The target was a virulence factor domain-containing protein from Chloroflexota, possibly a single domain of it: MTVGIEPEVNQETMARYQILYWEHIPIGVKATDVNGTVRENLPARFQEAVERASMRAGQTSAAAYTSMFKWGPEHEREGSAREVASAVVRELDETWNEEEALALYERGELDF

The starting binder was a nanobody of 119 residues: EVKLVESGGGLVQPGGSLRLSCAASGFTSDIWVMGWYRQTPGKQRDLVADILGLGPTGYGDSVKGRFTISRDNTKNTVYLQMNSLKPEDTAVYYCARVEVTLDYIYDYWGQGTQVTVSS

Folding the sequences together gives this model.
């Protein structure tokens, strides 16, 4: 009998998380579990992408610029809030492509 | 504590120039927009100019071509160069910053600096 491996008690910890977007661009993750909320910004290249995108679009006021910040839908994922926030940030950093994200956004598929 | 401190206002003759400064301190976000607004008695604050990290995003129609907004990242300071000033530019000029964090998007305002253009 090979059963007797340590129980994986923490595998059932769940965190709810949302990604903050400017238009098509993620800028940070907020994750919450039973112990609290963890916040993690994406790396600076995402903020730089926001600045480039806003200048191309001709944003002409603080109000127009700020109107584009929106929280995405709430997701749920196994892990603590810290583990989930860090994992989501890492996955976005590794896989996010601006041209692809813009195309999805323009089709309404980034789920706002 | 966060704050915005304006300086550089004053009295100037028509056709003259002034340079306003807005020093930001205590802010922690890398995501922000800063700008200048102006207000005459009895009216709402009007946008003069605003700027993101990479450069200006807009100018009010009445100041376009005469005013230039710029920034100095090493001093956390935003400037408004005002040339060819007219009596109509007389107002209190306010620095404003929109701070974007994962908790809040919030507007901060300076105390204002008076600009008077008069012969």
């Amino acid at each position: 009998m090979t059963v007797g491996i340590e129980p994986e008690v923490n595998q059932e910890t769940m965190a709810r998380y949302q990604i903050l977007y400017w238009e098509h661009i993620p800028i940070g993750v907020k994750a919450t579990d039973v112990n609290g909320t963890v916040r993690e910004n994406l790396p600076a290249r995402f903020q730089e992408a926001v600045e480039r995108a806003s200048m191309r679009a001709g944003q002409t006021s603080a109000a127009a610029y700020t109107s584009m910040f929106k929280w995405g839908p709430e997701h749920e994922r196994e892990g603590s809030a810290r583990e989930v926030a860090s994992a989501v940030v890492r996955e976005l950093d590794e896989t996010w492509n601006e041209e692809e994200a813009l195309a999805l956004y323009e089709r309404g598929e980034l789920d706002f | 504590e966060v704050k915005l401190v304006e300086s550089g206002g004053g009295l100037v003759q028509p056709g003259g120039s002034l340079r306003l400064s807005c020093a930001a301190s205590g802010f922690t976000s890398d995501i922000w927009v800063m700008g200048w607004y102006r207000q005459t008695p009895g009216k709402q604050r009007d946008l003069v100019a605003d700027i993101l990290g990479l450069g200006p995003t807009g100018y009010g129609d009445s100041v376009k071509g005469r005013f230039t907004i710029s920034r100095d990242n090493t001093k956390n300071t935003v400037y408004l160069q005002m040339n060819s000033l007219k009596p109509e530019d007389t107002a209190v000029y306010y620095c404003a910053r929109v701070e974007v964090t994962l908790d809040y998007i919030y507007d901060y305002w300076g105390q204002g600096t008076q600009v008077t253009v008069s012969s």

Residues are numbered sequentially along each chain, not by an antibody scheme. The site spanned helices and strands. On the helical side, the nanobody's second binding loop, CDR2, met target Glu51, Ala62 and Tyr65. CDR3 reached from target Thr66 onto strands bearing Leu20, Arg39, Phe69 and Trp71, while CDR1 touched both regions. All structures and outcomes described here were computed, with designs judged at their predicted interfaces, and none was measured.

The first round changed binder isoleucine 105 to tryptophan in CDR3, where the isoleucine rested against target Thr66 and Phe69. This was predicted to weaken binding greatly, so the starting design remained the incumbent, the best design so far. The variant could not be placed reliably on the target. The large indole ring may have been hard to fit where a compact aliphatic group had been.

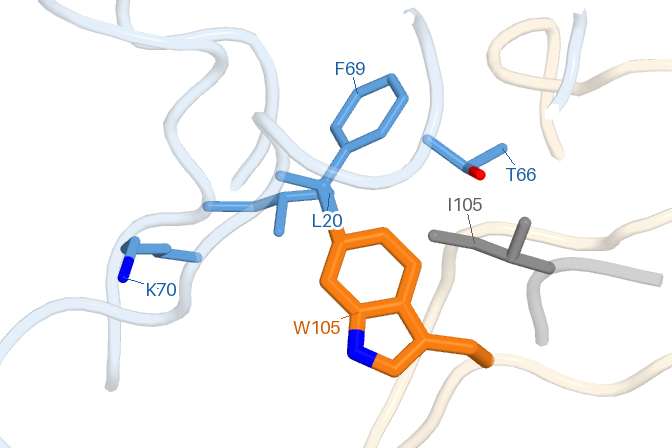
Isoleucine 105 to tryptophan near target Leu20, Thr66 and Phe69, with the old side chain gray, the new one orange and target residues blue. Throughout, dashed lines are the polar contacts of just the one model drawn; the text goes by what most predictions agree on, which may be fewer bonds.

Round two changed proline 56 to alanine in CDR2, where the proline only grazed target Met55. The change was predicted to stabilize the complex and was carried forward. Ala56 lay against target Met55 and formed a backbone hydrogen bond to Glu51. Binder Leu54 shifted from target Arg52 toward Gln47 and Glu48, while binder Ile31 left target Ile27 and Phe69. Proline has no amide hydrogen to donate, so replacing it probably helped the loop grip Glu51.

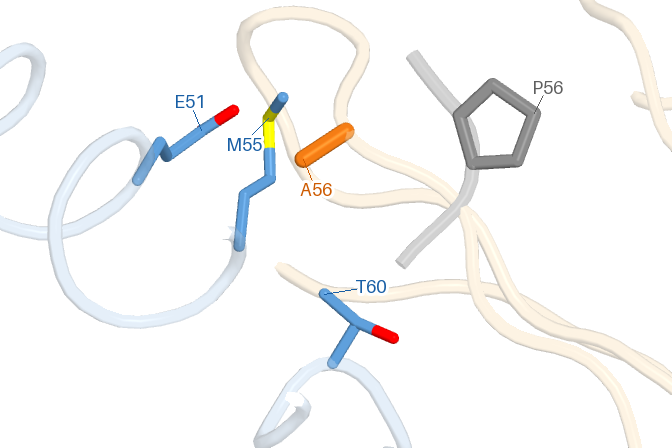
Proline 56 to alanine near target Glu51, Met55 and Thr60, with the old binder superimposed on the new pose.

Round three changed glycine 53 to alanine, at a CDR2 position whose backbone also bonded to target Glu51. Binding was predicted to strengthen, and this variant became the incumbent. Ala53 kept the bond and added none, so the contacts did not explain the gain. Alanine allows fewer backbone conformations than glycine and may have steadied the loop.

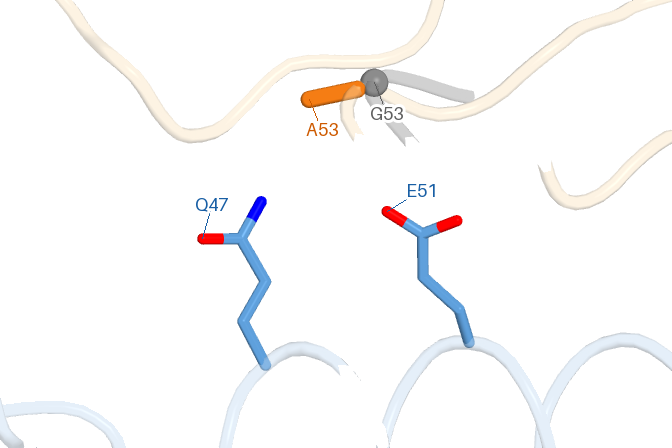
Glycine 53 to alanine, beside target Gln47 and Glu51.

In round four the change was glycine 55 to lysine. This CDR2 glycine likewise met target Glu51 through its backbone. The complex was predicted to be strongly destabilized, and glycine stayed. Lys55 preserved the backbone bond but formed no salt bridge, and binder Asp50 and Leu52 lost contacts that the incumbent made with target Thr60. A positive charge without a partner may have been costly, even with a glutamate close by.

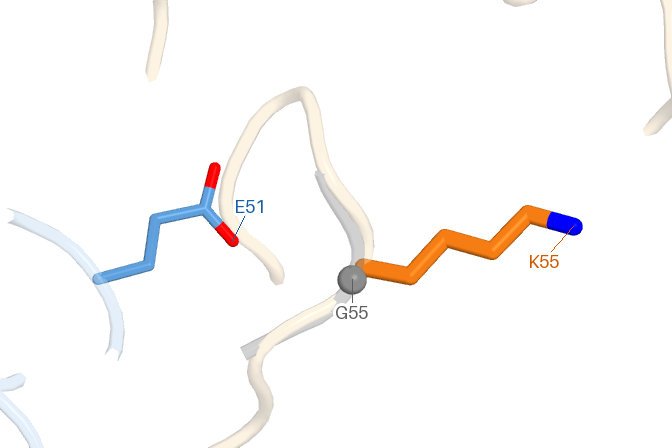
Glycine 55 to lysine, shown with target Glu51.

Round five changed leucine 102 to tryptophan. In CDR3, the leucine nestled among target Leu20, Gly28, Arg39, Glu40 and Trp71. The change was predicted to be very harmful and was dropped. Trp102 reached target Val29 and Asn41 but gave up Leu20, and across the interface the binder's framework residue Tyr37 lost its hydrogen bond to the backbone of target Ala62. The ring probably could not sit as leucine did and displaced the binder.

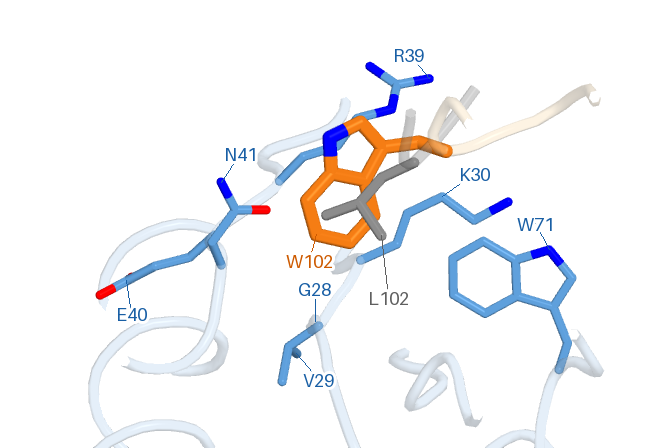
Leucine 102 to tryptophan, among target Gly28, Val29, Arg39, Asn41 and Trp71.

Round six changed the neighboring aspartate 103 to tyrosine. The aspartate lay along target Arg39 and formed a salt bridge with it. Binding was predicted to weaken, and the incumbent stood. Tyr103 still touched the arginine, but a neutral ring could not replace the charge pair. That loss likely outweighed the contacts binder Leu102 gained with target Arg39 and Asn41.

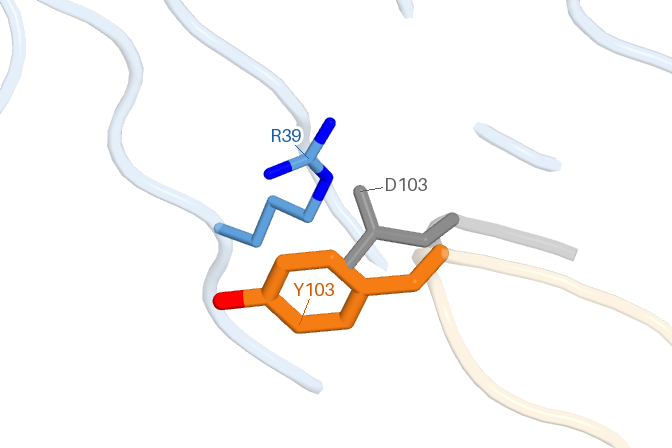
Aspartate 103 to tyrosine, next to target Arg39.

Round seven changed aspartate 50 to serine in CDR2. In the incumbent, the aspartate touched target Thr60 and hydrogen-bonded both to it and to the backbone of Ser61. The change was predicted to be helpful and was kept. Ser50 retained the Thr60 contacts and bonded to that residue's backbone in place of Ser61's. A small hydroxyl plausibly suited this uncharged target loop because it could form hydrogen bonds without the cost of stripping water from a carboxylate.

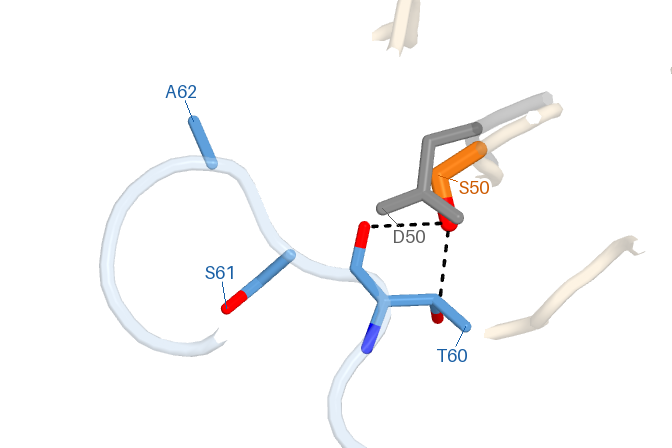
Aspartate 50 to serine, with target Thr60, Ser61 and Ala62.

In round eight, valine 98 to phenylalanine altered a CDR3 residue that leaned on target Ala62. It was predicted to destabilize the complex severely and was set aside. Phe98 still touched Ala62, but binder Tyr37 lost its bond there and binder Ser50 lost part of its hold on target Thr60. Despite some new packing nearby, the larger side chain seems to have wedged these polar partners apart.

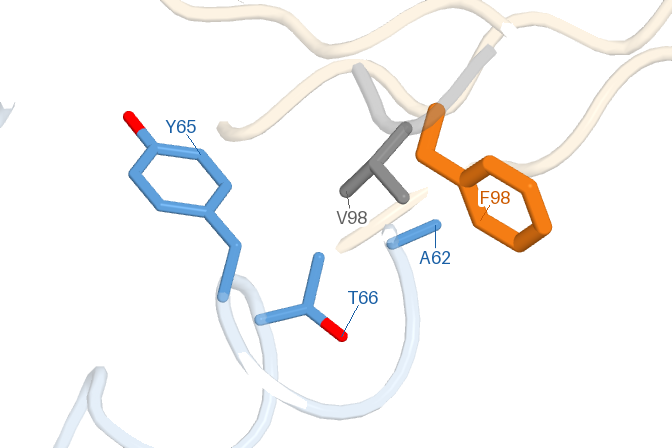
Valine 98 to phenylalanine, near target Ala62, Tyr65 and Thr66.

Round nine changed alanine 53 to threonine in CDR2, where the alanine's backbone bonded to target Glu51. Predicted binding became much weaker, so alanine was retained. The Glu51 bond survived, but the backbone bond from binder Asp30 to target Gln47 disappeared. Threonine branches close to the main chain and may have crowded the adjacent CDR1.

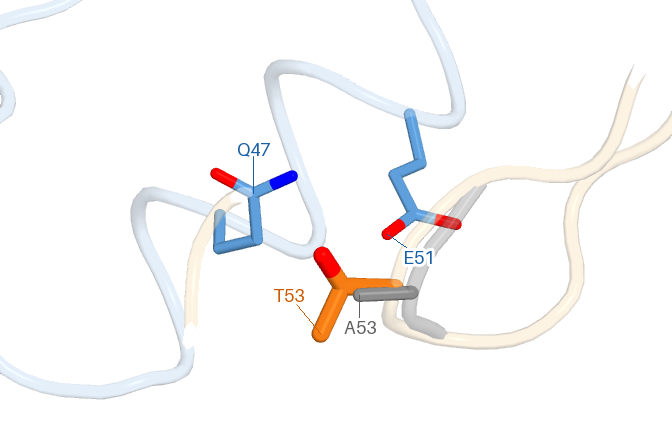
Alanine 53 to threonine, beside target Gln47 and Glu51.

Round ten changed binder leucine 102 to aspartate, within the patch that included target Leu20, Gly28 and Trp71. This was predicted to weaken binding drastically, and the incumbent was unchanged. No dependable bound arrangement emerged. A short, charged side chain probably could not replace leucine's hydrophobic packing, even near target Arg39.

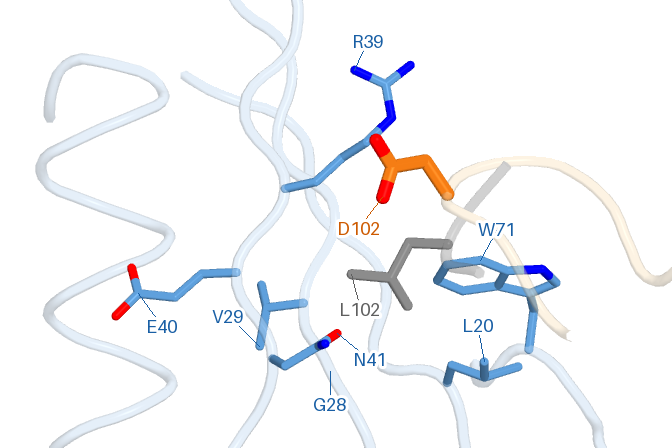
Leucine 102 to aspartate near target Leu20, Gly28, Arg39 and Trp71, with the variant superimposed on the earlier design's pose.

Round eleven changed binder alanine 53 to lysine, again at a backbone contact with target Glu51. The change was predicted to be highly harmful and was discarded. Lys53 kept that contact without forming a salt bridge. Binder Thr57 gained a backbone bond to target Thr60, while binder Tyr37 and Ser50 lost bonds to target Ala62 and Thr60. Together with the threonine result, this suggested room for little more than a methyl group.

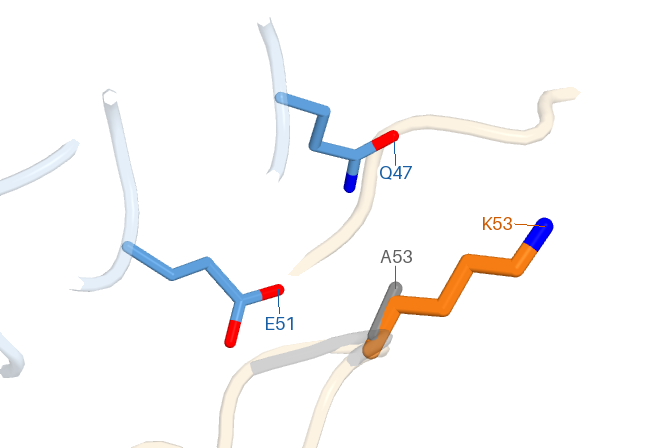
Alanine 53 to lysine, with target Gln47 and Glu51.

Round twelve changed aspartate 107 to tyrosine, at a CDR3 position with no consistent target contact. The complex was predicted to be less stable, and aspartate stayed. Tyr107 gained a hydrogen bond to target Thr66, while binder Ser50 lay less closely against target Thr60. These contacts did not clearly account for the result, a reminder that an added hydrogen bond need not improve an interface.

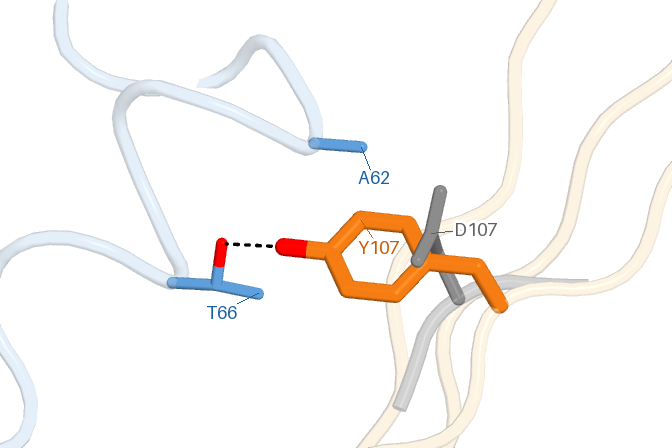
Aspartate 107 to tyrosine, near target Ala62 and Thr66.

In round thirteen the change was serine 50 to histidine. The binder's serine bonded to both the side chain and the backbone of target Thr60. Binding was predicted to weaken, and serine was kept. His50 touched target Thr60 and Ser61 without those bonds, and binder Tyr37 lost its bond to target Ala62. The imidazole was probably too large to reproduce the hydroxyl's geometry.

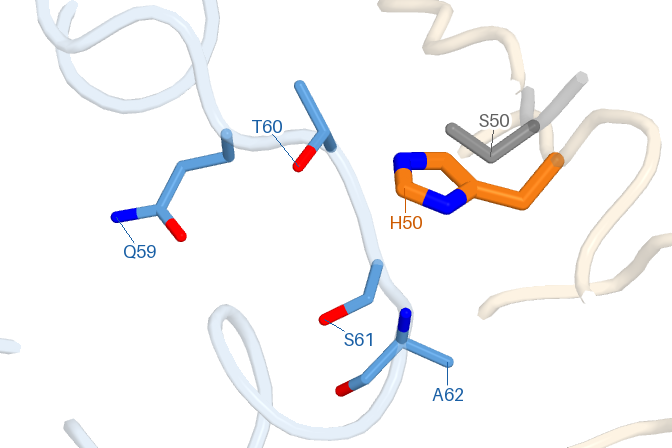
Serine 50 to histidine, alongside target Gln59, Thr60, Ser61 and Ala62.

Round fourteen changed binder leucine 102 to tyrosine, on the strand surface around target Leu20, Arg39 and Trp71. It was predicted to destabilize the complex greatly and was not adopted. Tyr102 made hydrogen bonds with target Glu40, Asn41 and Trp71 but lost Leu20, and the bond from binder Tyr37 to target Ala62 broke again. As with tryptophan, an aromatic ring apparently shifted the binder, and new polar contacts did not compensate.

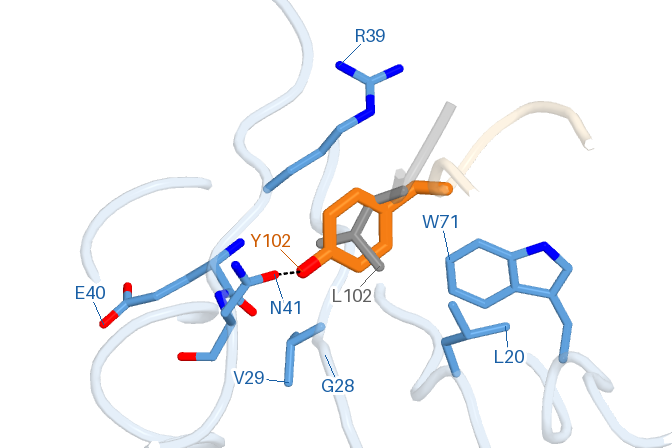
Leucine 102 to tyrosine, among target Leu20, Arg39, Glu40, Asn41 and Trp71.

Round fifteen changed binder isoleucine 105 to proline. In this incumbent, the isoleucine's steady partner was target Phe69. The change was predicted to be very harmful, and isoleucine remained. Pro105 made no lasting target contact, and binder Tyr37 and Ser50 lost hydrogen bonds across the interface. Proline likely removed useful hydrophobic packing while also distorting CDR3.

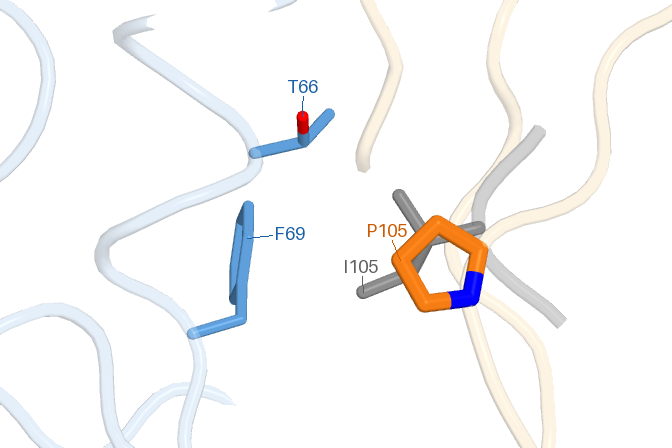
Isoleucine 105 to proline, beside target Thr66 and Phe69.

Round sixteen changed glycine 55 to tyrosine, where the CDR2 backbone bonded to target Glu51. This was predicted to be harmless but of no clear benefit, so the incumbent held. Tyr55 kept the bond, lay against target Glu51 and Met55, and bonded to the backbone of Arg52. Hydrogen bonds lost by binder Asp30, Tyr37 and Ser50 may have offset these gains. Since tyrosine was tolerated, lysine's earlier penalty probably arose from charge or flexibility more than bulk.

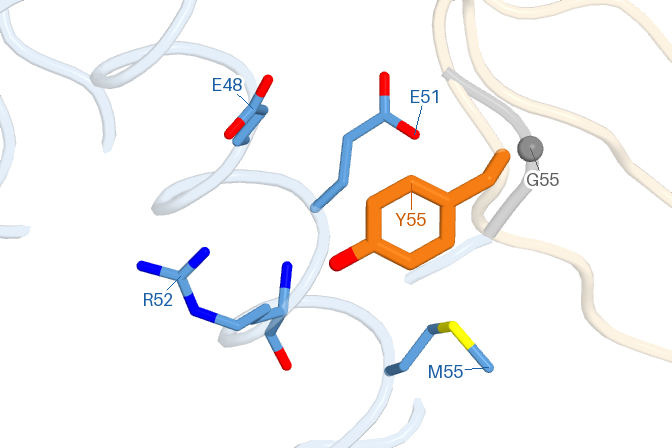
Glycine 55 to tyrosine, with target Glu48, Glu51, Arg52 and Met55.

Round seventeen repeated isoleucine 105 to tryptophan, now in the binder with the altered CDR2, where the isoleucine touched target Phe69. Binding was predicted to weaken, though less sharply than in round one, and the change was dropped. This time Trp105 settled against target Leu20, Thr66 and Phe69, but binder Leu102 lost target Trp71. The indole seems to have won its contacts at a neighbor's expense.

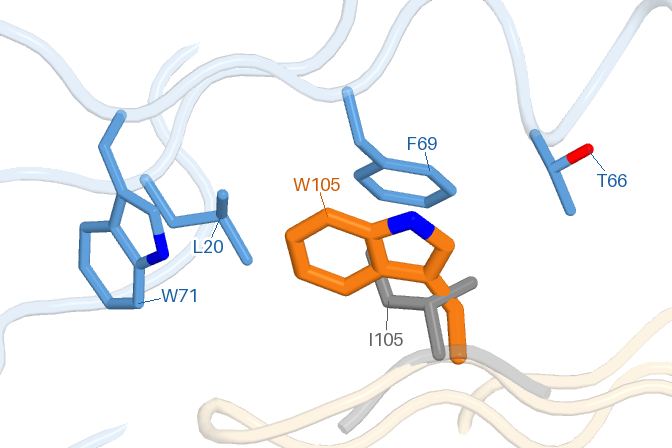
Isoleucine 105 to tryptophan, near target Leu20, Thr66, Phe69 and Trp71.

Round eighteen changed binder leucine 102 to isoleucine. The leucine still contacted target Leu20, Gly28, Arg39, Glu40 and Trp71. The complex was predicted to be far less stable, and leucine was retained. Ile102 picked up target Lys30 but lost Leu20 and Glu40. Because these isomers match in size and are similarly hydrophobic, the position of the branch was the likely cause.

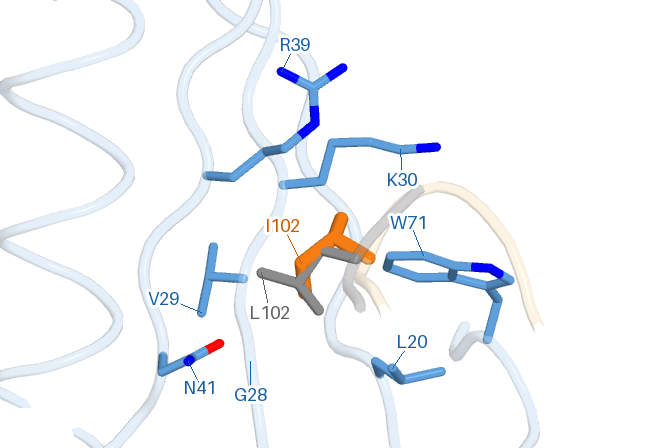
Leucine 102 to isoleucine, among target Leu20, Gly28, Lys30, Arg39 and Trp71.

The best design overall was the incumbent from round seven, which combined proline 56 to alanine, glycine 53 to alanine and aspartate 50 to serine. Its interface was modelled with confidence, and it was predicted to bind much more strongly than the starting nanobody.

Its sequence was: EVKLVESGGGLVQPGGSLRLSCAASGFTSDIWVMGWYRQTPGKQRDLVASILALGATGYGDSVKGRFTISRDNTKNTVYLQMNSLKPEDTAVYYCARVEVTLDYIYDYWGQGTQVTVSS

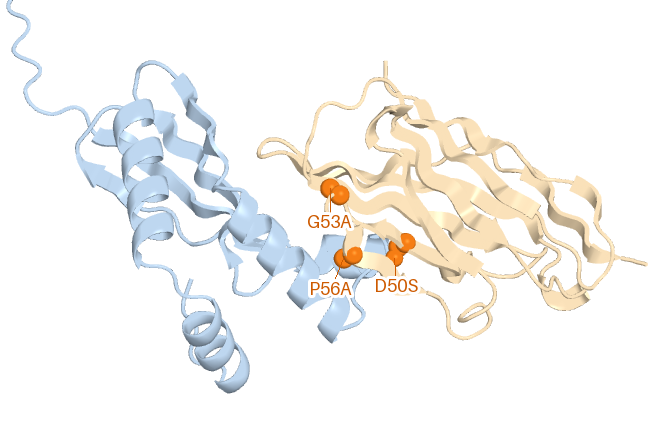
The whole final complex, with the target pale blue, the binder pale orange and the side chains that differ from the start as orange spheres.

On the helical side of this target, the predictions favored a CDR2 that offered the backbone of residues 53 to 56 to target Glu51. Alanine served best among the residues tried at binder positions 53 and 56, and position 55 accepted glycine or tyrosine. A small, neutral serine at position 50 suited target Thr60, beside the bond from binder Tyr37 to target Ala62. In CDR3, they favored aliphatic side chains of particular shapes: valine at 98 against target Ala62, isoleucine at 105 against Phe69, and especially leucine at 102, reaching both Leu20 and Trp71. Aspartate at 103 supplied the countercharge for target Arg39.

The predictions disfavored aromatic replacements at binder positions 50, 98, 102, 103, 105 and 107, proline at 56 or 105, lysine at 53 or 55, threonine at 53, and aspartate or even isoleucine at 102. Larger side chains often gained local contacts while the binder lost others around target Thr60 and Ala62, so the favored residues were those that fitted their own place and left the rest of the interface seated.